Fitting a nanobody to a DUF4253 protein

A protein surface that mixes carboxylates with hydrophobic side chains poses a double problem: a partner must cover the nonpolar patches while leaving the acids either hydrated or hydrogen-bonded. The site considered here, on a DUF4253 domain-containing protein from Cyanophyceae, spread such a mixture over helices, strands and loops. All structures and outcomes below came from computation, and none was measured in an experiment.

Target sequence: MTPLRNSAILKASSGSSPNRDRPMPTAHTPAKFAPLYEQQTEAPNFDLETDDIVAKLQAWDEQYGVEIQDVENDALTVMFQTLPEELESLAADIYEFCPDVIDQHFGCFDSIVEDLAPADMSPELAELIAGVDFTNEEFGMTLLIKSLQINKGVGLWWD

Starting nanobody (VHH): EVQLVESGGGLVQAGDSLRLSCTASGRTSIIFLMAWFRQAPGKEREFVSVIRRRGHFTDYADSVRGRFSISADSAKNTVYLQMNSLKPEDTAVYYCAVAAYFNYDSGNYERTIDHWGQGTQVTVSS

Backbone model:
């Protein structure tokens, strides 16, 4: 059971008032997603407005139970209360929603493994990469799946 | 290989400000987090601040929140630590640190660090 973090709710208490050109919470939006409207979290280069991001999170919340934290205007962290037995569909959904999780992160890990001796790797990195075949072109998806298993969560951002 | 070079340490008076820099070189495109840690004499190394290279995420230890500010210049692969209102208890060797991966569940930044700088001494006299 992941507790709701008070800091995520309180972080954006100041700033500009909502305006008529920006999405605002409706009566049907759970209060836990209010920080996304307060921060105006969006990804216009990916055709995602705040409402689109909230709709995706609501769908995940219905399936898995989600809590959010570290909400910024272009980023957030999502924690899942439960995970499906088969993670491949969730990982593919995450990648479609936020490509840079792989394209600018997990998909680049073959370079870091070439650079670091095993004795220099952090325990967290060593656990993540254990048994991964970096010659497989899908190694980035493999790492995302492993990270979901370890963290029960994922950091999302859109540059 | 990643190399980290810290600079900006020195001796200052309580209440002064100091700005630390850390420049990463080598295979820097895979660095996800850049962080500052510190170690005072006779104490364990402790987290100070972190910045994520992607998105707008920063975090601070409670002991420095409101006084220290972390920032980055991604074009130069450089992270800065602006330290204001310095106190004698801020006296420590300050280490730059980097990670390719962050475990969002643990909240323990030190466990994710892959590479450490050599450190720069900050001494705050009363």
């Amino acid at each position: 059971m992941t507790p709701l973090r008070n800091s995520a709710i309180l972080k954006a208490s100041s700033g500009s008032s909502p305006n008529r050109d920006r999405p605002m919470p409706t009566a049907h939006t759970p209060a836990k997603f209010a920080p996304l409207y307060e921060q105006q979290t969006e990804a216009p280069n990916f055709d995602l407005e705040t409402d689109d991001i909230v709709a995706k999170l609501q769908a995940w919340d219905e399936q898995y139970g989600v809590e959010i934290q570290d909400v910024e205007n272009d980023a957030l962290t999502v924690m899942f209360q439960t995970l499906p037995e088969e993670l491949e569909s969730l990982a593919a959904d995450i990648y479609e929603f936020c490509p840079d999780v792989i394209d600018q992160h997990f998909g680049c890990f073959d370079s870091i493994v070439e650079d670091l001796a095993p004795a220099d790797m952090s325990p967290e990195l060593a656990e993540l990469i254990a048994g991964v075949d970096f010659t497989n072109e899908e190694f980035g998806m493999t790492l995302l799946i492993k990270s979901l298993q370890i963290n029960k969560g994922v950091g999302l951002w859109w540059d | 290989e990643v190399q980290l070079v810290e600079s900006g340490g020195g001796l200052v008076q309580a209440g002064d400000s100091l700005r630390l820099s850390c420049t990463a070189s080598g295979r820097t495109s895979i660095i996800f987090l850049m962080a500052w840690f510190r170690q005072a004499p006779g104490k364990e190394r402790e987290f100070v601040s972190v910045i994520r290279r992607r998105g707008h995420f920063t975090d601070y230890a409670d002991s420095v929140r409101g006084r220290f500010s972390i920032s980055a210049d991604s074009a130069k692969n450089t992270v800065y630590l602006q330290m204001n209102s310095l106190k004698p208890e801020d006296t420590a060797v300050y280490y730059c640190a980097v990670a390719a991966y962050f475990n969002y569940d643990s909240g323990n930044y030190e466990r994710t660090i892959d590479h450490w700088g050599q450190g720069t001494q900050v001494t705050v006299s009363s």

Residues are numbered sequentially along each chain, not by an antibody scheme. Each step applied several swaps to the parent, the best design up to that point, and was judged against it.

Step 1 was R27->E/D114->Y. In the binder's CDR1, R27 had formed a salt bridge with target D115, while D114 in CDR3 had hydrogen-bonded to target S122 and touched L116 and L125. Predicted binding was weaker. No reliable pose emerged, but charge reversal beside an acid and loss of the bonding carboxylate were both plausible costs.

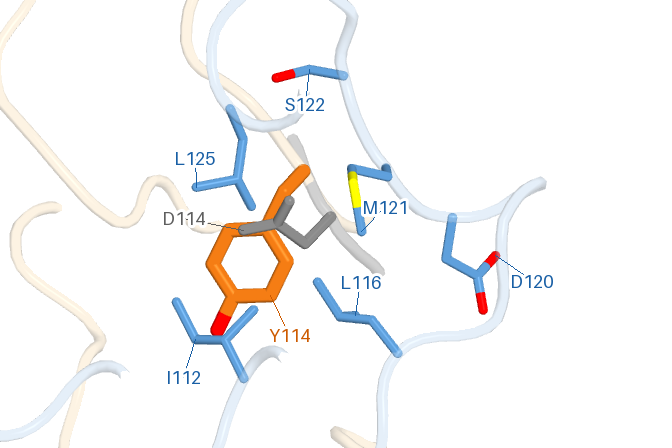
Binder D114->Y near target L116, S122 and L125, with the old side chain gray, the new one orange and target residues blue. These views use one predicted model apiece and draw its polar contacts as dashes; some don't hold up in repeat predictions, and the text doesn't count them.

Step 2, F57->L/Y101->P, changed a CDR2 residue resting on target D70 and a CDR3 tyrosine lodged among target F106, F109, L125 and L128. The variant came out far behind in the prediction and could not be placed with confidence. Proline probably failed to fill that hydrophobic pocket and may have distorted the loop.

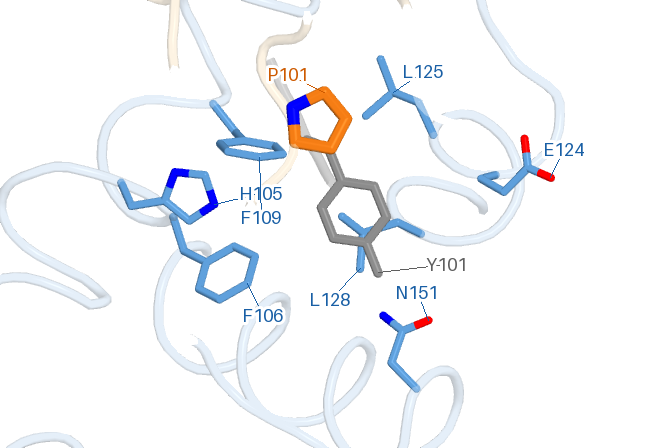
Binder Y101->P among target F106, F109, L125 and L128.

In step 3, R54->S/Y104->R replaced a CDR2 arginine that contacted target Q104 and W157, and a CDR3 ring lying on target strand residues T77, V154 and G155. The pair was predicted to be harmful. The pose was uncertain, and either set of contacts could have mattered.

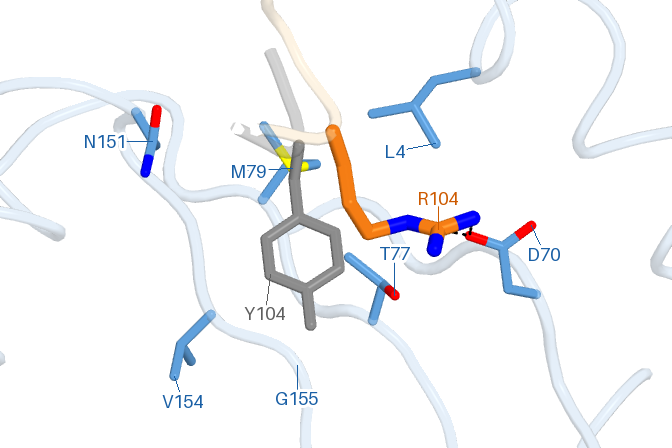
Binder Y104->R beside target T77, M79, V154 and G155.

Step 4 made H56->R/I113->Y. Binder H56 in CDR2 had touched target E72 and hydrogen-bonded to D74, whereas I113 in CDR3 only grazed target S122. Predicted binding weakened, and no dependable structure was available to explain why.

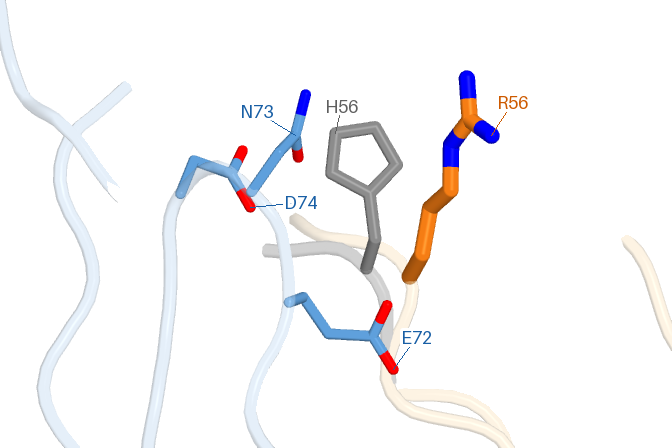
Binder H56->R, laid onto the parent's pose, near target E72, N73 and D74.

Step 5, F32->Y/Y101->F, added one hydroxyl and removed another. Binder F32 in CDR1 had met target H105 and W157, and Y101 had hydrogen-bonded to target S147 and N151. The variant came out about level in the prediction, and the parent was kept. In a shifted pose, Y32 still touched target H105, and F101 lay against target E124, L128, S147 and I150. The ring at 101 therefore seemed more important than its hydrogen bonds.

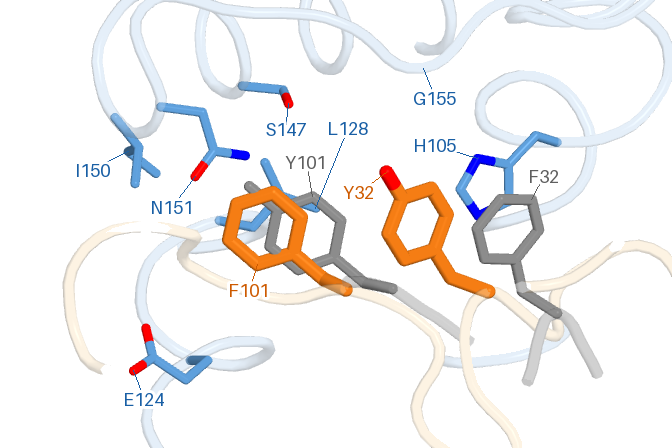
Binder Y101->F and F32->Y with target H105, E124, L128 and S147.

Step 6 was T112->S/D114->E, at two CDR3 positions that both hydrogen-bonded to the target's loop residue S122. Predicted binding was much stronger, and this design became the parent. Those bonds survived, binder E114 added packing against target M121 and S122, and binder R111 gained a backbone hydrogen bond with target E124. The loop may have seated more comfortably, though neither swap could be credited alone.

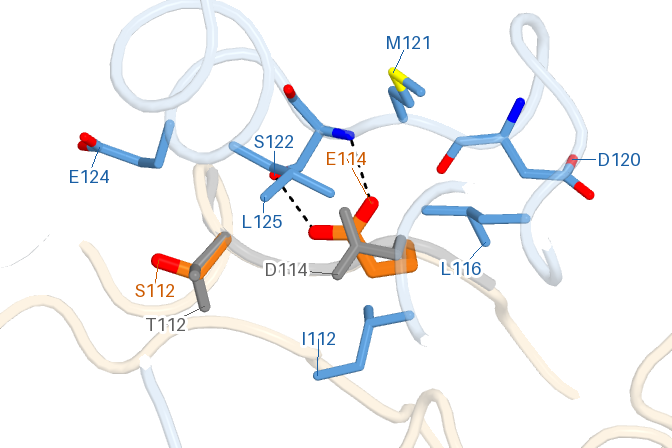
Binder D114->E and T112->S beside target M121, S122, E124 and L125.

Step 7 combined H56->G/F57->A/A100->Y. The two CDR2 rings had contacted target D74 and D70, respectively, and A100 in CDR3 had bonded through its backbone to target H105. The set was predicted to be helpful and was carried forward. Binder Y100 kept that bond and covered target I112. As the pose shifted, binder R52 reached target T77 and binder R54 paired with target D159. Added nonpolar contact, a slimmer CDR2, or both could have accounted for the gain.

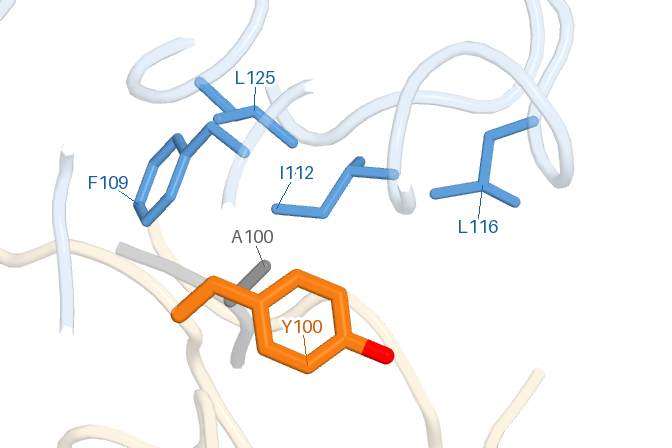
Binder A100->Y near target F109, I112, L116 and L125.

In step 8, A57->I/Y104->S altered the binder's contact with target D70 and the ring spanning target T77, M79, N151, G153 and V154. Predicted binding was much weaker. The pose moved, and although I57 also reached target E72, S104 merely brushed target M79 and N151. Serine was probably too small to cover the strands.

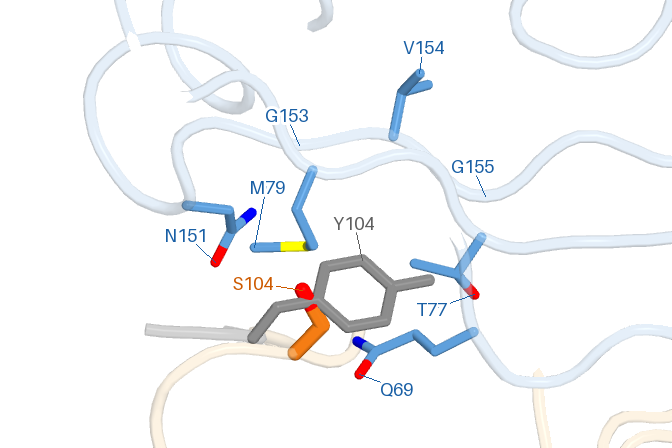
Binder Y104->S over target T77, M79, N151 and V154.

Step 9 was R54->K/E114->V. Binder R54 had engaged target W157 and D159, and binder E114 had bonded to the side chain and backbone of target S122. This design fell far behind in the prediction. Lysine preserved the arginine's contacts, but valine made no hydrogen bonds and scarcely met the target loop, making the missing carboxylate the likelier cause.

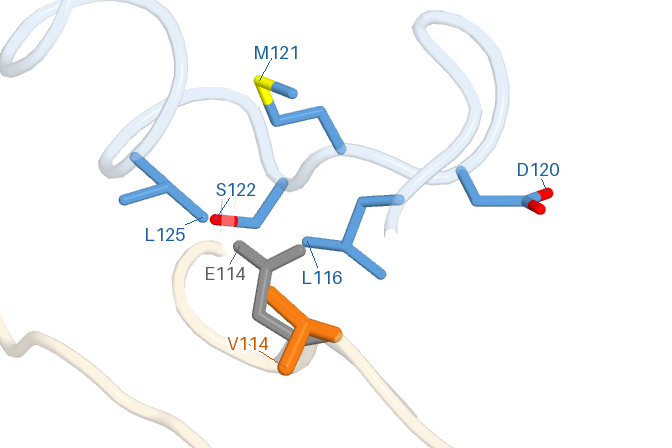
Binder E114->V beside target L116, D120, S122 and L125.

Step 10 introduced D59->W/Y101->A/Y104->W. Binder D59 in CDR2 had only skimmed target N6, while the tyrosines occupied the target's helical pocket and strand surface. The combination was predicted to be very harmful. In an altered pose, W59 found no steady partner, W104 still lay on target T77, M79 and N151, and A101 hardly made contact. The vacated pocket offered the simplest explanation.

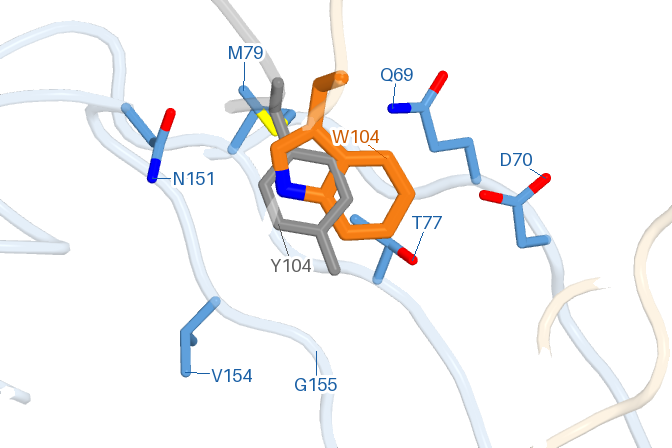
Binder Y104->W near target T77, M79 and N151.

Step 11, F32->V/D105->E/S112->T, changed binder residues resting on target H105, N151 and E124, respectively. It came out behind in the prediction. V32 and T112 retained their partners, while E105 in CDR3 made only glancing contacts around target N151. Binder S106 also lost its bond to target E124, so several small losses may have added up.

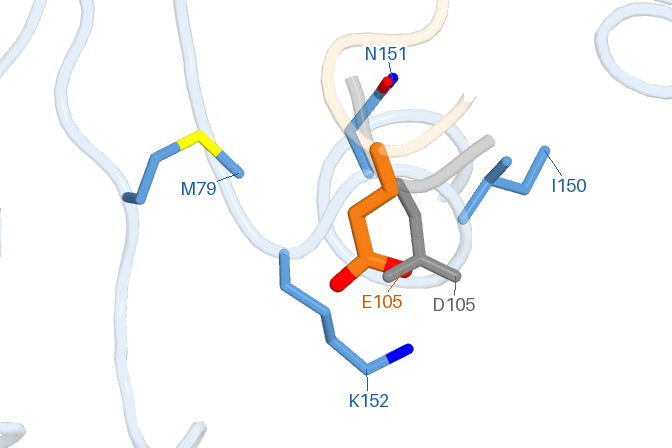
Binder D105->E near target M79, I150, N151 and K152.

In step 12, A57->R/Y104->Q replaced the alanine against target D70 and the tyrosine across the target's strands. Predicted binding weakened sharply. The pose shifted, with R57 forming a salt bridge to target D70 and binder Q104 holding only a backbone bond to target N151. The new ion pair apparently could not repay the lost aromatic packing.

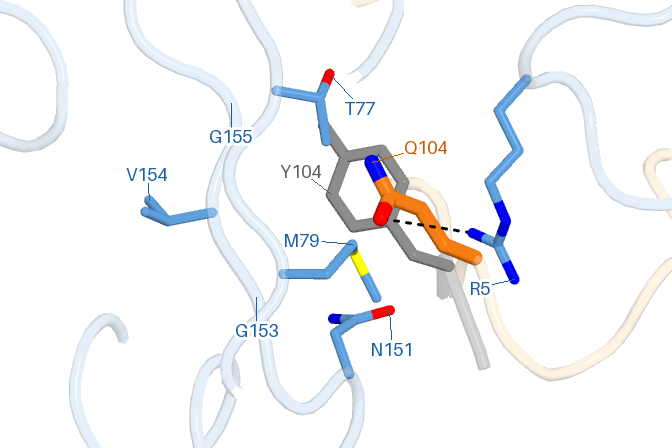
Binder Y104->Q over target T77, M79, N151 and V154.

Step 13 made D105->A/E114->D, where the binder had touched target N151 and bonded to target S122. The variant came out ahead in the prediction and became the parent. A105 and the restored D114 maintained those interactions, while binder Y104 and S112 gained hydrogen bonds to target G155 and S122, respectively. Shedding an unpaired charge at 105 may have eased the approach to this acidic surface, although that swap was not isolated.

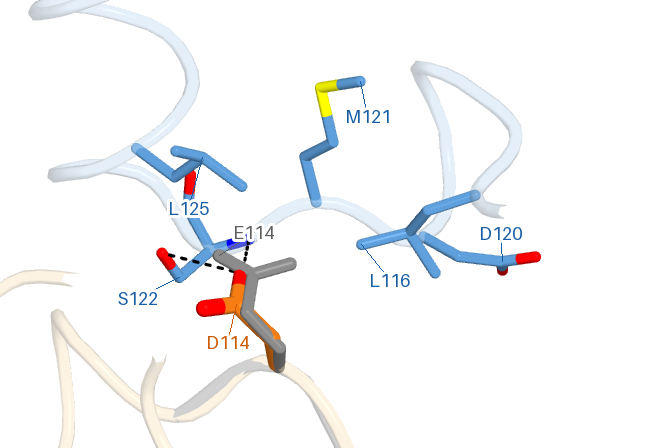
Binder E114->D beside target M121, S122 and L125.

Step 14 was R27->K/N103->D/Y104->F. Binder R27 had paired with target D115, N103 in CDR3 had bonded to target E124, and Y104 to the backbone of target G155. Together the swaps were predicted to be harmless but no improvement, so the parent stayed. F104 kept the ring's packing, and K27 bridged to the target's E114 and D115, perhaps offsetting repulsion between D103 and target E124 and E127.

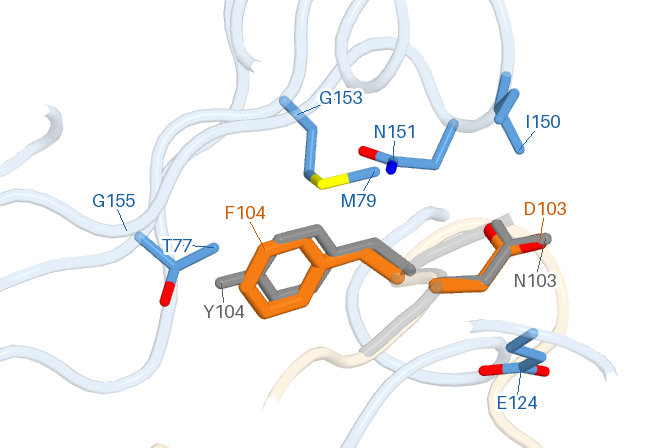
Binder Y104->F and N103->D with target T77, M79, E124 and N151.

Step 15, G56->L/A57->F, enlarged two CDR2 residues, one grazing target E72 and the other touching target D70. Predicted binding was weaker. Neither gained a partner, and binder Y104 lost contacts with target G153 and G155, suggesting that bulk here disturbed the seating of CDR3.

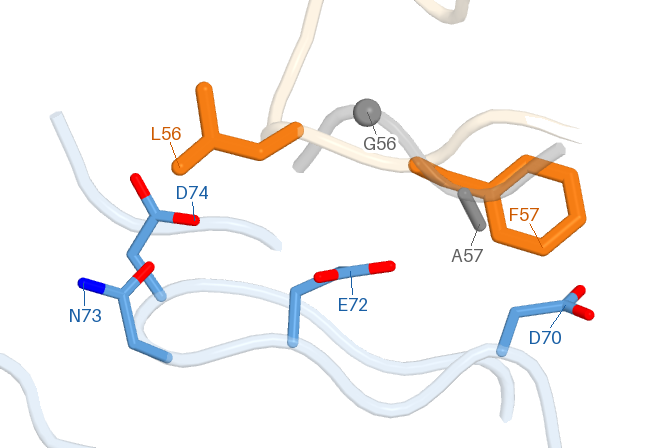
Binder A57->F and G56->L near target D70, E72 and D74.

In step 16, G56->E/S106->P replaced the same glycine near target E72 and a CDR3 serine hydrogen-bonded to target E124. The prediction put this variant far behind. E56 remained marginal, P106 had no stable contact, and the links from binder R54 to target D159 and binder Y100 to target H105 disappeared. A lost hydrogen bond, a constrained backbone and an acid placed near acids could each have contributed.

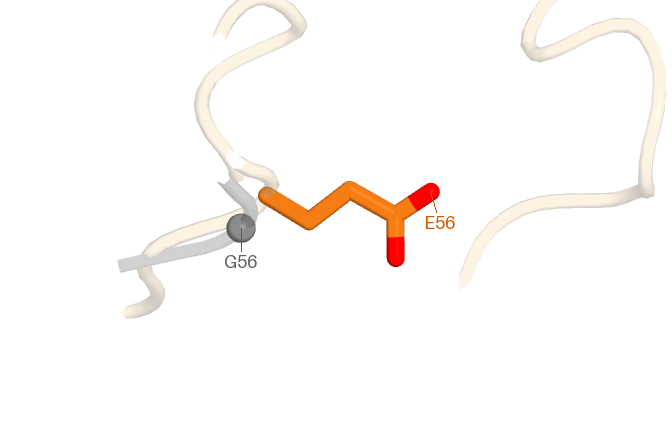
Binder G56->E, with no target residue close enough to be drawn.

Step 17 was A57->V/N103->K, at binder positions contacting target D70 and E124. The swaps were predicted to be harmful. V57 reached target E72 and K103 formed a salt bridge with target E127, but binder Y101, Y104 and A105 lost packing against target S147, G153 and N151, respectively. With other contacts also gained, the structure gave no clear explanation.

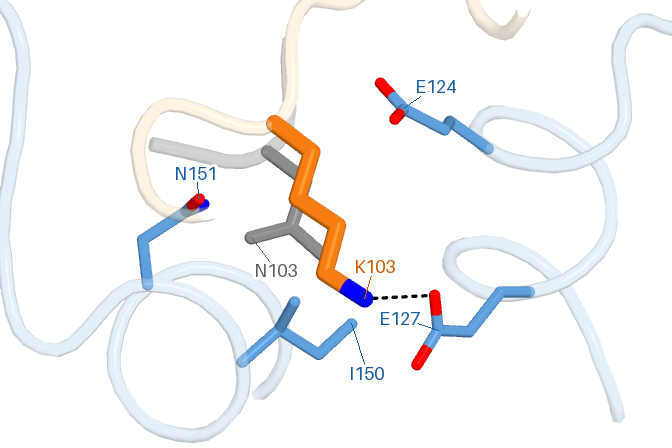
Binder N103->K near target E124, E127, I150 and N151.

The best design was the one from step 13, with much stronger predicted binding than the start. It carried H56->G/F57->A/A100->Y/D105->A/T112->S, position 114 having returned to aspartate.

Final sequence: EVQLVESGGGLVQAGDSLRLSCTASGRTSIIFLMAWFRQAPGKEREFVSVIRRRGGATDYADSVRGRFSISADSAKNTVYLQMNSLKPEDTAVYYCAVAYYFNYASGNYERSIDHWGQGTQVTVSS

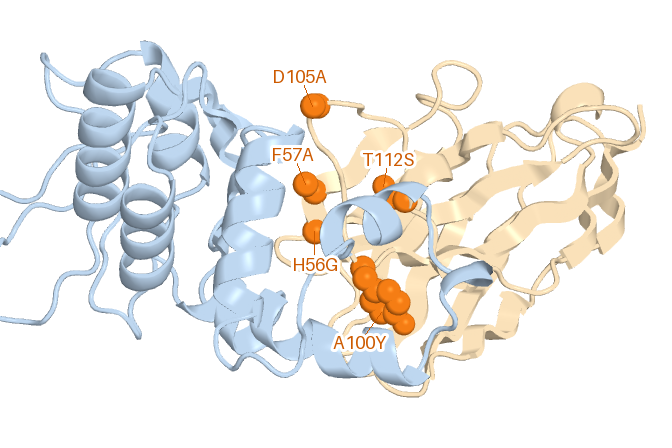
The final complex, with the target pale blue, the binder pale orange and side chains that differ from the start as orange spheres.

The predictions favored an interface carried by the binder's CDR3: an aromatic ring at 101 in the target's helical pocket, another at 104 across its strands, and aspartate or glutamate at 114 bonding to target S122. Phenylalanine was tolerated in place of either tyrosine. Around this core, binder N103, S106 and R111 supplied polar partners for target E124, and binder arginines 27, 52 and 54 paired with other target acids.

The favored binder also had tyrosine at 100, serine at 112 and small residues at 56, 57 and 105, although these preferences were inferred from grouped swaps. The predictions argued against giving up the ring at 101 or 104, removing the carboxylate at 114, rebuilding bulk at 56 and 57, or putting proline at 101 or 106. A new salt bridge was not in itself enough to strengthen predicted binding.